Reshaping a helical minibinder against a winged helix-turn-helix protein

The target is a winged helix-turn-helix transcriptional regulator from Bacillota, a member of a family known for binding DNA. The sequence shown may be only one domain of it. Every structure and every binding outcome below is computed; no laboratory measurement of affinity supports them.

Target sequence: MPPIKRRQKTAAKNGGKSNSISEKRKNDILQYLTDTSEASSTQIADAIGLQVPRTKMYLLELIASGAIVAEGSSRARKYRLKS

The starting binder is a minibinder of 94 residues, built mostly from helices.

Starting sequence: QSPIENIFDAMSDFDYKSPEMRAIQARKFGRNPEAFLAVIRRRRERASPEKREYYDGMIRALETDGDAEKAVYYFHALIASSPAERERILRKIQ

The two are predicted to dock like this:
């Protein structure tokens, strides 16, 4: 009885529960950028109530997935939804 | 610009003085070193002789030494805003 049917091993194997917290954080970031069009990492961290290092980690993951892009110079770096 | 190139550039938004931010950068380099090496090599070919030293440091760190944290320090030396800051960063490697 290989429970590989629905469990799908596929999407679910993305660590469903622990990933649900990180997915919520990422969705909060995306919603904020929907509302603001663009923002710095500090603005995003403040808006979603996370420490800056943790926020930057999520921003890199969102870039990797293609959901957002970073623009600008290192000190003026802004993030926005990929259109 | 590819997502890997965008991530590489976005890491300039990280503070090398933060152990947590360094760890995040090191994990990015360490999980996909070949993709970042491709970006680093392309940028190296267009770089000034001075900057090539830091690109070469990243290449050695990732490819030869397997030391992603060393690569993070070379990354920040490359983008350092002043000679004094660069010297402080390079001392972490030495």
């Amino acid at each position: 009885m290989p429970p590989i049917k629905r469990r799908q091993k596929t999407a679910a194997k993305n660590g469903g529960k622990s990933n649900s917290i990180s997915e919520k954080r990422k969705n909060d970031i995306l919603q904020y950028l929907t509302d603001t069009s663009e923002a710095s990492s500090t603005q995003i961290a403040d808006a979603i109530g996370l420490q800056v290092p943790r926020t930057k980690m999520y921003l890199l993951e969102l870039i990797a997935s293609g959901a957002i892009v970073a623009e600008g110079s290192s000190r003026a770096r802004k993030y926005r939804l990929k259109s | 610009q590819s997502p890997i190139e965008n991530i590489f550039d976005a890491m300039s938004d990280f503070d090398y003085k933060s152990p947590e931010m360094r760890a995040i950068q090191a994990r990015k380099f360490g999980r996909n070193p070949e993709a970042f090496l491709a970006v680093i090599r392309r940028r190296r070919e267009r770089a000034s002789p001075e900057k090539r030293e830091y690109y070469d440091g990243m290449i050695r760190a990732l490819e030869t030494d397997g030391d992603a944290e060393k690569a993070v320090y070379y990354f920040h030396a490359l983008i350092a805003s002043s000679p004094a800051e660069r010297e402080r960063i390079l001392r972490k490697i030495q």

In the modelled complex, the binder's first two helices and the loop between them do most of the work. On helix 1, the binder's Asn6 and Ile7 lie against the target's Ile63, and Asn6 also hydrogen-bonds to the backbone of the target's Ala70. Further along, the binder's Asp13 forms a salt bridge with the target's Lys56. In the loop, the binder's Phe14 covers the target's Lys56 and Leu60. On helix 2, the binder's Glu20, Met21 and Ile24 meet the target's Pro53, and Lys28 reaches the target's Leu60. The target therefore offers a greasy strip, made by Pro53, Met57, Leu60, Ile63 and Ala64, edged by the positive charges of Lys56 and Arg77. In each design below, one or more changes are made to the parent sequence, meaning the best design so far.

1. The first design combines Asp9→Gly and Phe14→Tyr. In the parent sequence, Asp9, on helix 1, hydrogen-bonds through its own backbone to the target's Arg77, while the aromatic ring of Phe14 rests against the target's Lys56 and Leu60. Relative to the parent sequence, predicted binding deteriorates severely, and neither change is kept. The model no longer places the binder reliably, so no new contacts can be read. One possible reason is that tyrosine brings a polar hydroxyl to a spot where phenylalanine offered only a greasy surface, but the two changes cannot be separated.

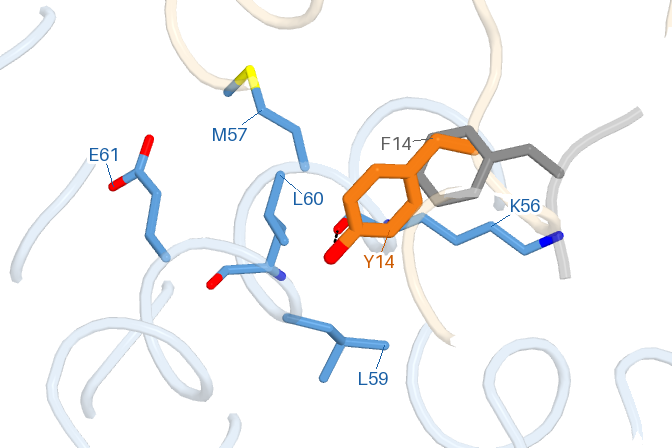
Phe14→Tyr in close-up, with the old side chain in gray, the new one in orange and the target's Lys56, Met57, Leu59, Leu60 and Glu61 in blue. These views use one predicted model apiece and draw its polar contacts as dashes; the description keeps to bonds found in a majority of the models.

2. The next design carries four changes: Asn6→Gln, Ser12→Asp, Lys28→Leu and Ala84→Glu. Asn6 touches the target's Ile63 and Ala70 and hydrogen-bonds to the backbone of Ala70; Ser12 meets the target's Ser74 and Arg77; Lys28 lies along the target's Leu60; Ala84, on helix 6, has no steady contact. Introducing the four together decreases the binder's predicted affinity for the target, by a plain margin, and the parent sequence stands. Asp12 does gain a salt bridge with the target's Arg77, as does the binder's unchanged Asp13. However, Gln6 keeps only Ile63, Leu28 hardly meets Leu60, and the binder's Met11 loses Leu60 altogether. The likely lesson is that added charge pairing does not make up for lost packing and a lost hydrogen bond, though no single change can be blamed.

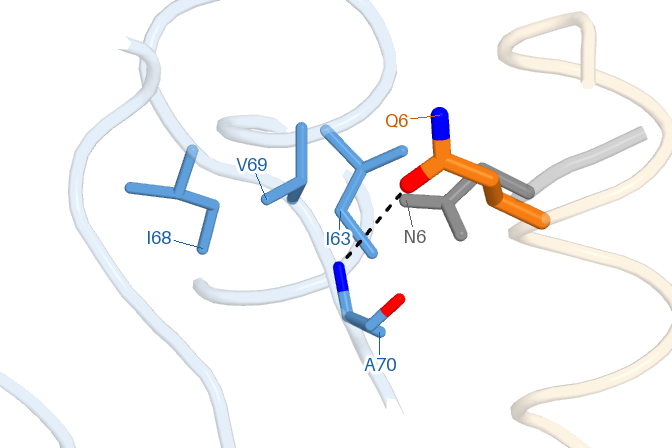
Asn6→Gln in close-up, with the target's Ile63, Ile68, Val69 and Ala70.

3. Four changes are made here: Phe14→Val, Ser18→Ala, Glu20→Ile and Ile24→Asn. Phe14 covers the target's Lys56 and Leu60, Glu20 sits against the target's Pro53, and Ile24 nestles between the target's Pro53 and Met57. Ser18, in the loop, has no steady contact. The resulting variant, modelled with the target, is seemingly a much weaker binder, and the parent sequence is retained. The complex can no longer be modelled with any certainty. A plausible reason is that valine is much smaller than phenylalanine and asparagine is polar where isoleucine was greasy, so the hydrophobic contact shrinks at two points.

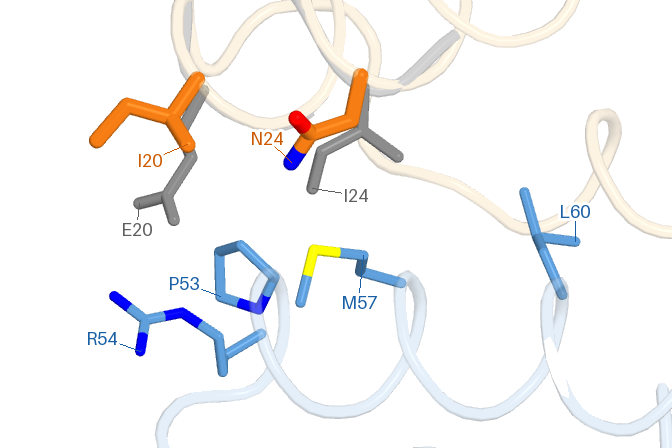
Ile24→Asn and Glu20→Ile, laid onto the earlier design's pose, with the target's Pro53, Arg54, Met57 and Leu60.

4. Phe14→Tyr returns, this time with Ile24→Met. The old Phe14 lies on the target's Lys56 and Leu60, and the old Ile24 on the target's Pro53 and Met57. Verdict for this variant: a severely impaired binder, by prediction, and it is set aside. No dependable placement of the binder emerges. Methionine is still hydrophobic, so loss of greasy character at position 24 is not the explanation; the tyrosine hydroxyl may again be unwelcome beside Leu60, but the pairing leaves that open.

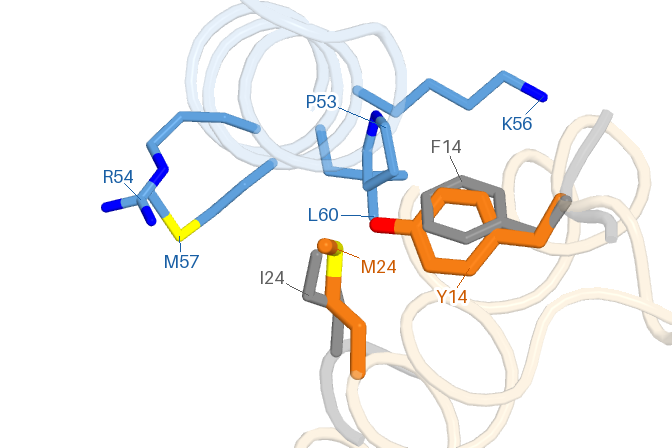
Ile24→Met and Phe14→Tyr, with the target's Pro53, Arg54, Lys56, Met57 and Leu60.

5. This design joins Asp9→Ala to Phe14→Leu. Asp9 contributes a hydrogen bond from its backbone to the target's Arg77, and Phe14 contributes its ring to the target's Lys56 and Leu60. Adding both changes should make binding much weaker, according to the prediction, so the parent sequence goes forward unaltered. The modelled position of the binder is too uncertain to interpret. Leucine is hydrophobic but smaller than phenylalanine, and may cover less of the target here. The contacts do not show how much Asp9→Ala adds to the loss.

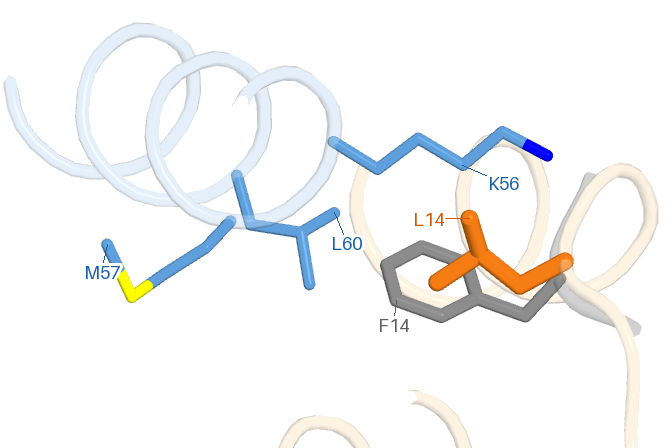
Phe14→Leu, laid onto the earlier design's pose, with the target's Lys56, Met57 and Leu60.

6. Four changes fall along the loop and helix 2: Phe14→His, Met21→Leu, Ile24→Val and Lys28→Arg. Phe14 and Lys28 both touch the target's Leu60. Met21 lies over the target's Val52, Pro53 and Lys56, and Ile24 over Pro53 and Met57. With these changes applied, binding to the target is presumably much reduced, and none is adopted. The model finds no trustworthy arrangement of the two proteins. Three of the replacements are conservative; histidine, more polar than phenylalanine, is the sharpest shift in character and may be the most costly, though that remains a guess.

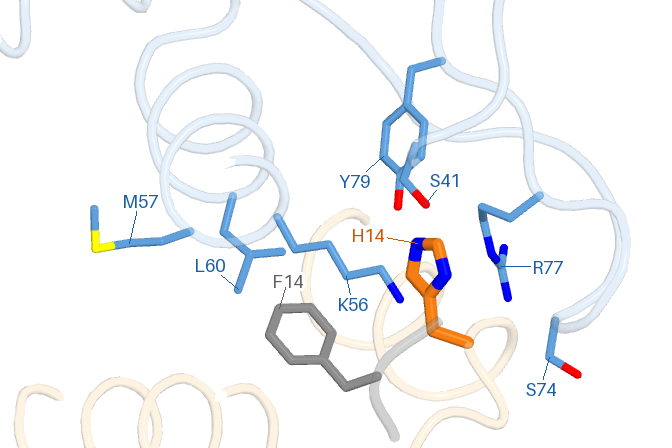
Phe14→His, laid onto the earlier design's pose, with the target's Ser41, Lys56, Met57, Leu60, Ser74, Arg77 and Tyr79.

7. Here Asp13→Asn is paired with Lys28→Glu. Asp13, near the end of helix 1, is a hub: it forms a salt bridge with the target's Lys56, hydrogen-bonds to the target's Ser41 and Tyr79, and lies against Arg77. Its backbone also hydrogen-bonds to Lys56. Lys28 rests on the target's Leu60. Relative to the parent sequence, predicted binding deteriorates by a wide margin, and the parent sequence is unchanged. The complex is no longer confidently placed. Asparagine is close to aspartate in size but has no charge, so it cannot keep the salt bridge with Lys56; this is a likely contributor, alongside whatever Glu28 does.

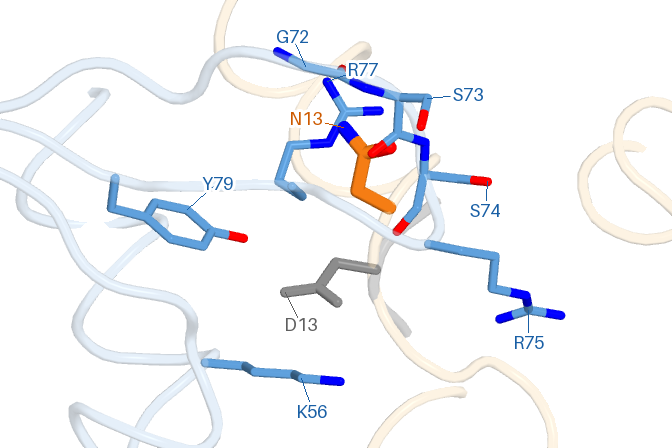
Asp13→Asn, laid onto the earlier design's pose, with the target's Lys56, Gly72, Ser73, Ser74, Arg75, Arg77 and Tyr79.

8. The changes are Asp9→Met and Lys28→Ser. Asp9 reaches the target's Arg77 through a backbone hydrogen bond, and Lys28 lies along the target's Leu60. Introducing the pair greatly decreases the binder's predicted affinity for the target, and it is not carried forward. No reliable contacts remain to be described. Serine is short and polar, so it probably cannot cover Leu60 as the long lysine chain does. The effect of methionine at position 9 cannot be told apart from this.

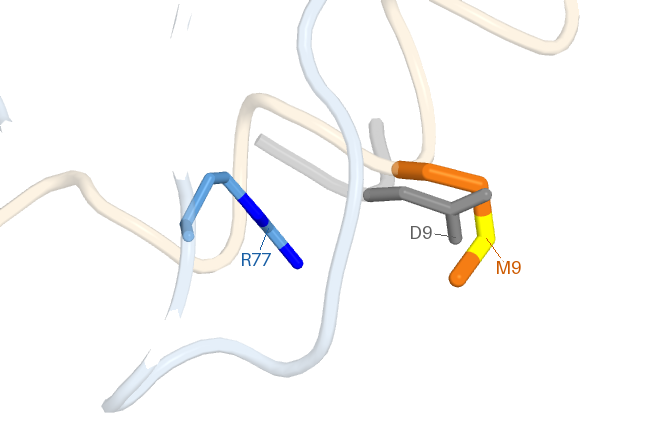
Asp9→Met, with the target's Arg77.

9. Two prolines enter in this design, which combines Ile7→Pro, Ala10→Gly, Asp13→Glu and Glu20→Pro. Ile7 sits against the target's Ile63 and Ala64, Ala10 only grazes the target, Asp13 holds its charged and polar contacts around Lys56 and Arg77, and Glu20 meets the target's Pro53. The variant, modelled in complex with the target, is seemingly a far weaker binder, and the parent sequence remains in place. Its position on the target cannot be trusted. Proline and glycine both tend to disfavor helices, and three such residues are placed in the two helices that make the interface, which is a probable cause.

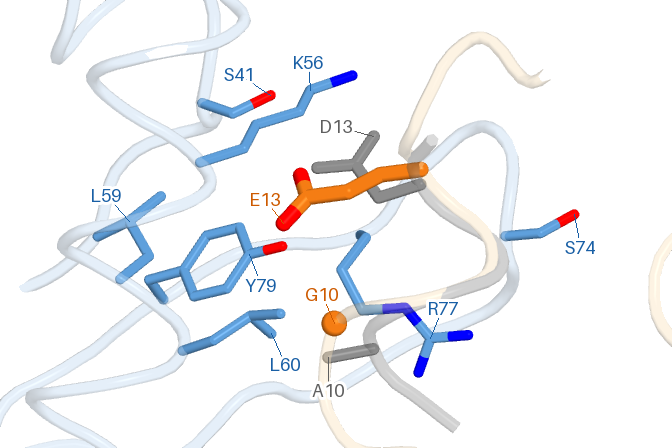
Asp13→Glu and Ala10→Gly, laid onto the earlier design's pose, with the target's Ser41, Lys56, Leu59, Leu60, Ser74, Arg77 and Tyr79.

10. Four changes are combined: Ile7→Ala, Phe14→Met, Gln25→Met and Lys28→Leu. Ile7 touches the target's Ile63 and Ala64, Phe14 the target's Lys56 and Leu60, and Lys28 Leu60; Gln25 has no steady contact. Verdict: an improved binder, by prediction, and a plain gain. All four changes are carried forward as the new parent sequence. Ala7 keeps Ala64 but gives up Ile63. Met14 holds both of the old contacts, and Leu28 now covers Ala64 as well as Leu60. Elsewhere, the binder's Pro3 settles against the target's Gly66, and Asp13 forms a salt bridge with Arg77, while the hydrogen bonds from Asp9 and Ser12 to Arg77 disappear. The gain probably reflects greasier side chains facing a greasy surface, but the credit belongs to the group.

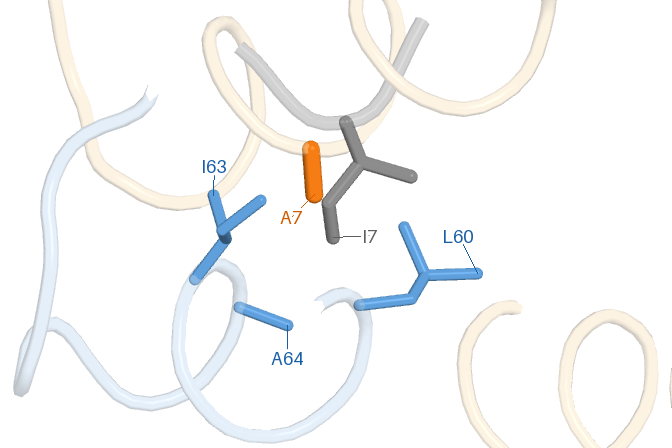
Ile7→Ala, with the target's Leu60, Ile63 and Ala64.

11. Working from this new parent sequence, the next design makes Pro3→Arg and Arg27→Phe. Pro3, at the start of helix 1, rests on the target's Gly66; Arg27, on helix 2, forms a salt bridge with the target's Glu61. Adding these changes should make binding much weaker, on the computed evidence, and both are dropped. The binder's placement becomes unreliable. Phenylalanine has no charge with which to answer Glu61, which likely matters, although the bulky, charged Arg3 may also contribute.

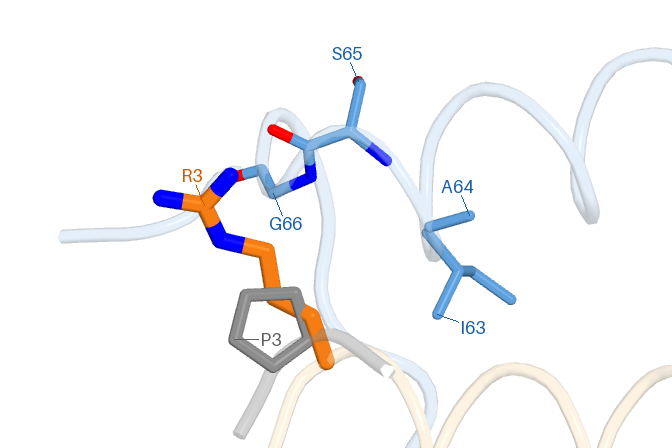
Pro3→Arg, laid onto the earlier design's pose, with the target's Ile63, Ala64, Ser65 and Gly66.

12. Asp13→His and Glu20→Asn are tried together. Asp13 now pairs with the target's Arg77 in a salt bridge and keeps its backbone hydrogen bond to Lys56. Glu20 forms a salt bridge with the target's Arg54 and lies against Met57. With the two changes applied, binding to the target is presumably much reduced, and the parent sequence is kept. The model offers no pose worth reading. Both replacements remove a negative charge facing a target arginine, which is a reasonable explanation for the pair, but not for either one alone.

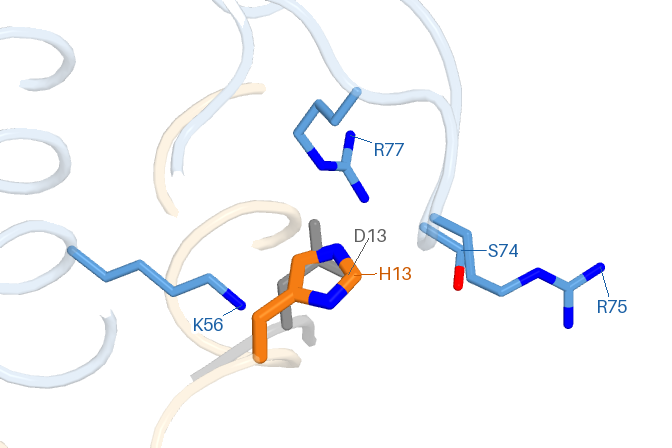
Asp13→His, laid onto the earlier design's pose, with the target's Lys56, Ser74, Arg75 and Arg77.

13. This design pairs Asp9→Gln with Leu28→Ser. Asp9 now has only a marginal contact with the target's Arg77, whereas Leu28 is firmly seated on the target's Leu60 and Ala64. Relative to the parent sequence, predicted binding deteriorates greatly, and neither change is retained. This time the contacts can still be read. Gln9 grazes Arg77 just as Asp9 did, but Ser28 touches nothing steadily, and the unchanged Glu20 and Ile24 lose their contacts with Met57 and Glu61 respectively. The small, polar serine leaves the greasy patch uncovered, so it is the likelier source of the loss.

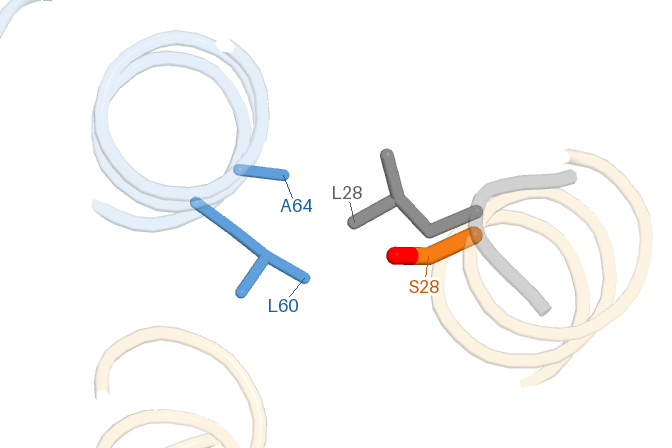
Leu28→Ser, with the target's Leu60 and Ala64.

14. The changes are Pro3→Val, Met11→Phe, Glu20→Gln and Arg27→Tyr. Pro3 sits on the target's Gly66 and Met11 on Leu60, while Glu20 and Arg27 form salt bridges with the target's Arg54 and Glu61. Introducing all four sharply decreases the binder's predicted affinity for the target, and the parent sequence persists. No dependable interface is left to inspect. Glutamine and tyrosine are uncharged at neutral pH, so both salt bridges lose their binder partner, a probable part of the cause.

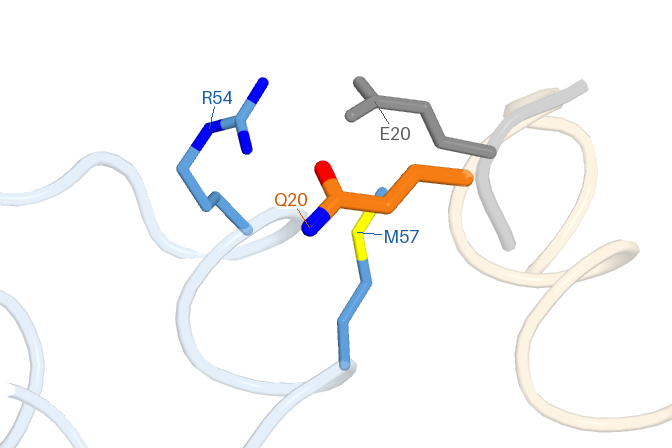
Glu20→Gln, laid onto the earlier design's pose, with the target's Arg54 and Met57.

15. Two aspartates are introduced, by Ser18→Asp and Glu20→Asp. Ser18, in the loop, only skims the target's Met57, and Glu20 bridges to the target's Arg54 while lying against Met57. The variant, modelled in complex with the target, is seemingly a stronger binder, by a plain margin. Both changes are carried forward, and this becomes the parent sequence. Asp20 keeps Met57 but loses the salt bridge with Arg54; Asp18 makes only a slight contact with Pro53. The binder's Met21 gains Pro53, while Asn6 loses its hydrogen bond to Ala70 and most of its packing. These contacts do not clearly explain the improvement, and the two changes are not tested apart.

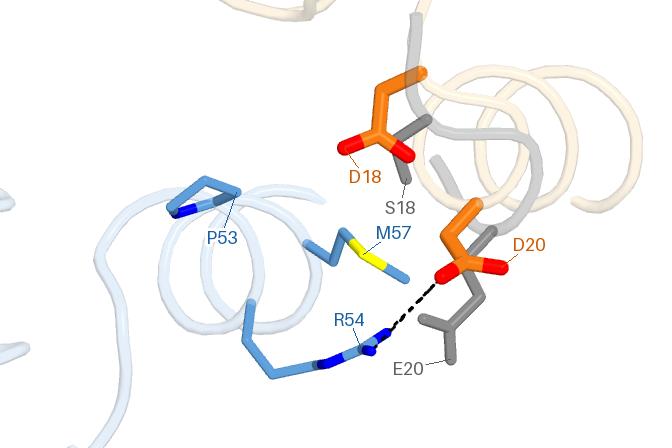
Glu20→Asp and Ser18→Asp, with the target's Pro53, Arg54 and Met57.

16. Four changes are applied to the updated parent sequence: Ile4→Asp, Met14→Gln, Asp18→Glu and Ile24→Met. Ile4 has no steady contact and Asp18 only a faint one with the target's Pro53. Met14 covers the target's Lys56 and Leu60, and Ile24 lies on Met57. Verdict: a severely impaired binder, as predicted, and the parent sequence is not altered. The binder can no longer be placed with confidence. Glutamine is about as long as methionine but polar, so it probably suits Leu60 less well; the other three changes may share the blame.

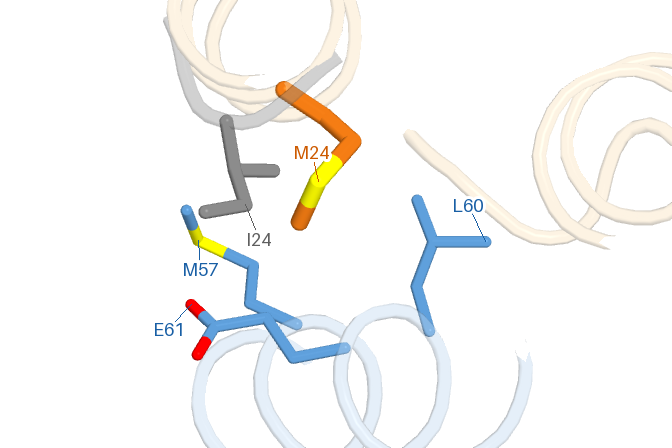
Ile24→Met, with the target's Met57, Leu60 and Glu61.

17. Pro3→Leu, Asn6→Phe, Asp20→Met and Arg27→Lys are combined. Pro3 rests on the target's Gly66, Asn6 lightly brushes Ile63 and Val69, Asp20 lies against Met57, and Arg27 holds its salt bridge with Glu61. Adding these changes should make binding much weaker, the prediction suggests, and none is kept. The modelled complex is not reliable enough to give new contacts. Lysine preserves the positive charge at position 27, so charge loss there is not the answer. The larger side chains at positions 3 and 6 may crowd the surface, but this is uncertain.

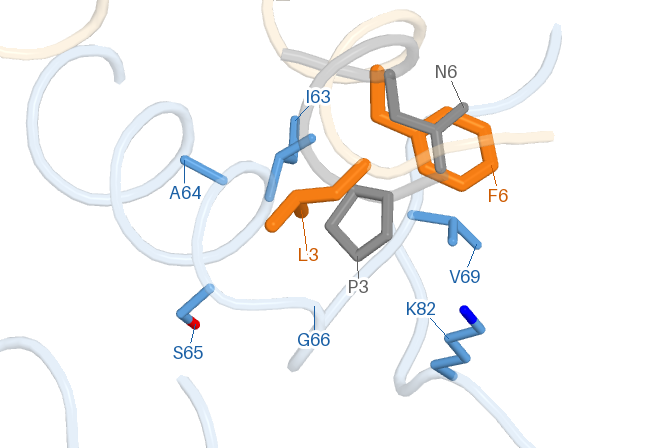
Pro3→Leu and Asn6→Phe, laid onto the earlier design's pose, with the target's Ile63, Ala64, Ser65, Gly66, Val69 and Lys82.

18. The last design makes Met21→Gln and Asn32→His. Met21, on helix 2, spreads over the target's Pro53, Lys56 and Met57; Asn32, in a loop, has no steady contact. With both changes applied, binding to the target is presumably maintained, and with no gain to justify them the parent sequence stays. Gln21 keeps only Met57, His32 still touches nothing steadily, and the binder's Met14 picks up a contact with Met57. That new contact may offset what position 21 gives up.

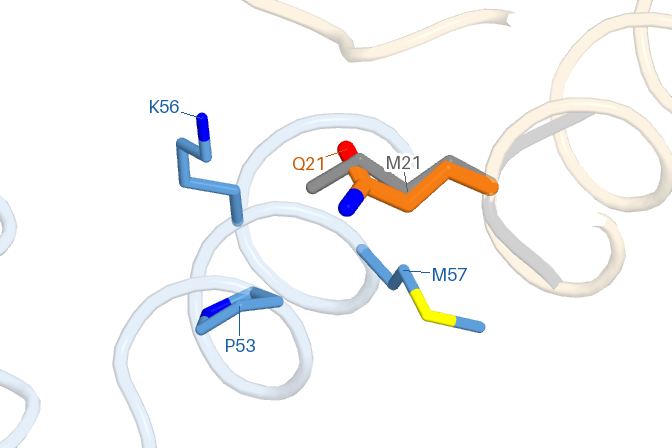
Met21→Gln, with the target's Pro53, Lys56 and Met57.

The best sequence overall is therefore that of design 15, which is predicted to bind far better than the starting design. It differs from the start at six positions: Ala7, Met14, Asp18, Asp20, Met25 and Leu28.

Final sequence: QSPIENAFDAMSDMDYKDPDMRAIMARLFGRNPEAFLAVIRRRRERASPEKREYYDGMIRALETDGDAEKAVYYFHALIASSPAERERILRKIQ

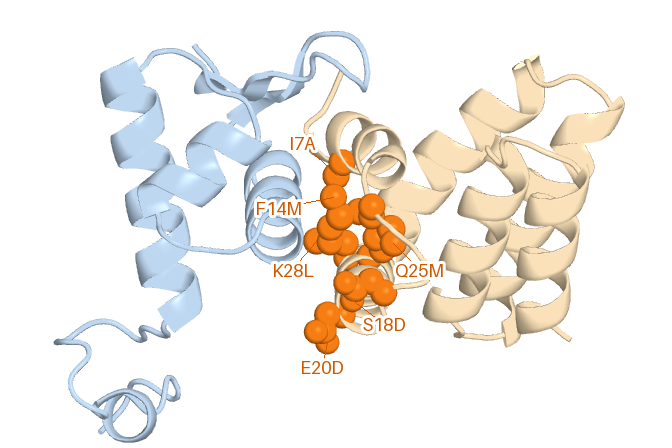
The whole final complex, with the target in pale blue, the binder in pale orange and the side chains that differ from the start as orange spheres.

What this target wants from a binder, as far as the predictions show, is a greasy center with well-placed charges around it. Positions 14 and 28 of the binder carry the center. At position 14, the predictions favor a long, hydrophobic side chain over the target's Lys56 and Leu60: methionine appears in the improved designs, while tyrosine, valine, leucine, histidine and glutamine all appear in much weaker ones. At position 28, leucine does well beside Met14 but not in the earlier combination with Gln6 and Asp12, so its value seems to depend on its surroundings. Serine fares poorly there in both designs that carry it.

Around this center, Met11 and Ile24 supply further hydrophobic contact, and every design that alters either one is predicted to be much weaker. Even the mild swaps of Ile24 to valine or methionine occur only in such designs, always with other changes. Position 21 looks more tolerant, since glutamine there leaves the prediction about the same. At position 7, a small alanine is compatible with improvement, while proline appears only in a failing combination.

Among the charges, the predictions favor aspartate at position 13, near the target's Lys56 and Arg77, and arginine at position 27, facing the target's Glu61. No substitute tried at either position holds up, including glutamate at 13 and lysine at 27, so matching the charge may not be enough. At position 20, aspartate accompanies an improvement even without a salt bridge to Arg54. Pro3, against Gly66, is also best left alone on present evidence.

The things to avoid are polar side chains over Leu60, helix-disfavoring residues in the first two helices, and extra charge bought at the expense of packing. Most of these changes were tested in groups, so the lessons are guides to the next design rather than verdicts on single residues.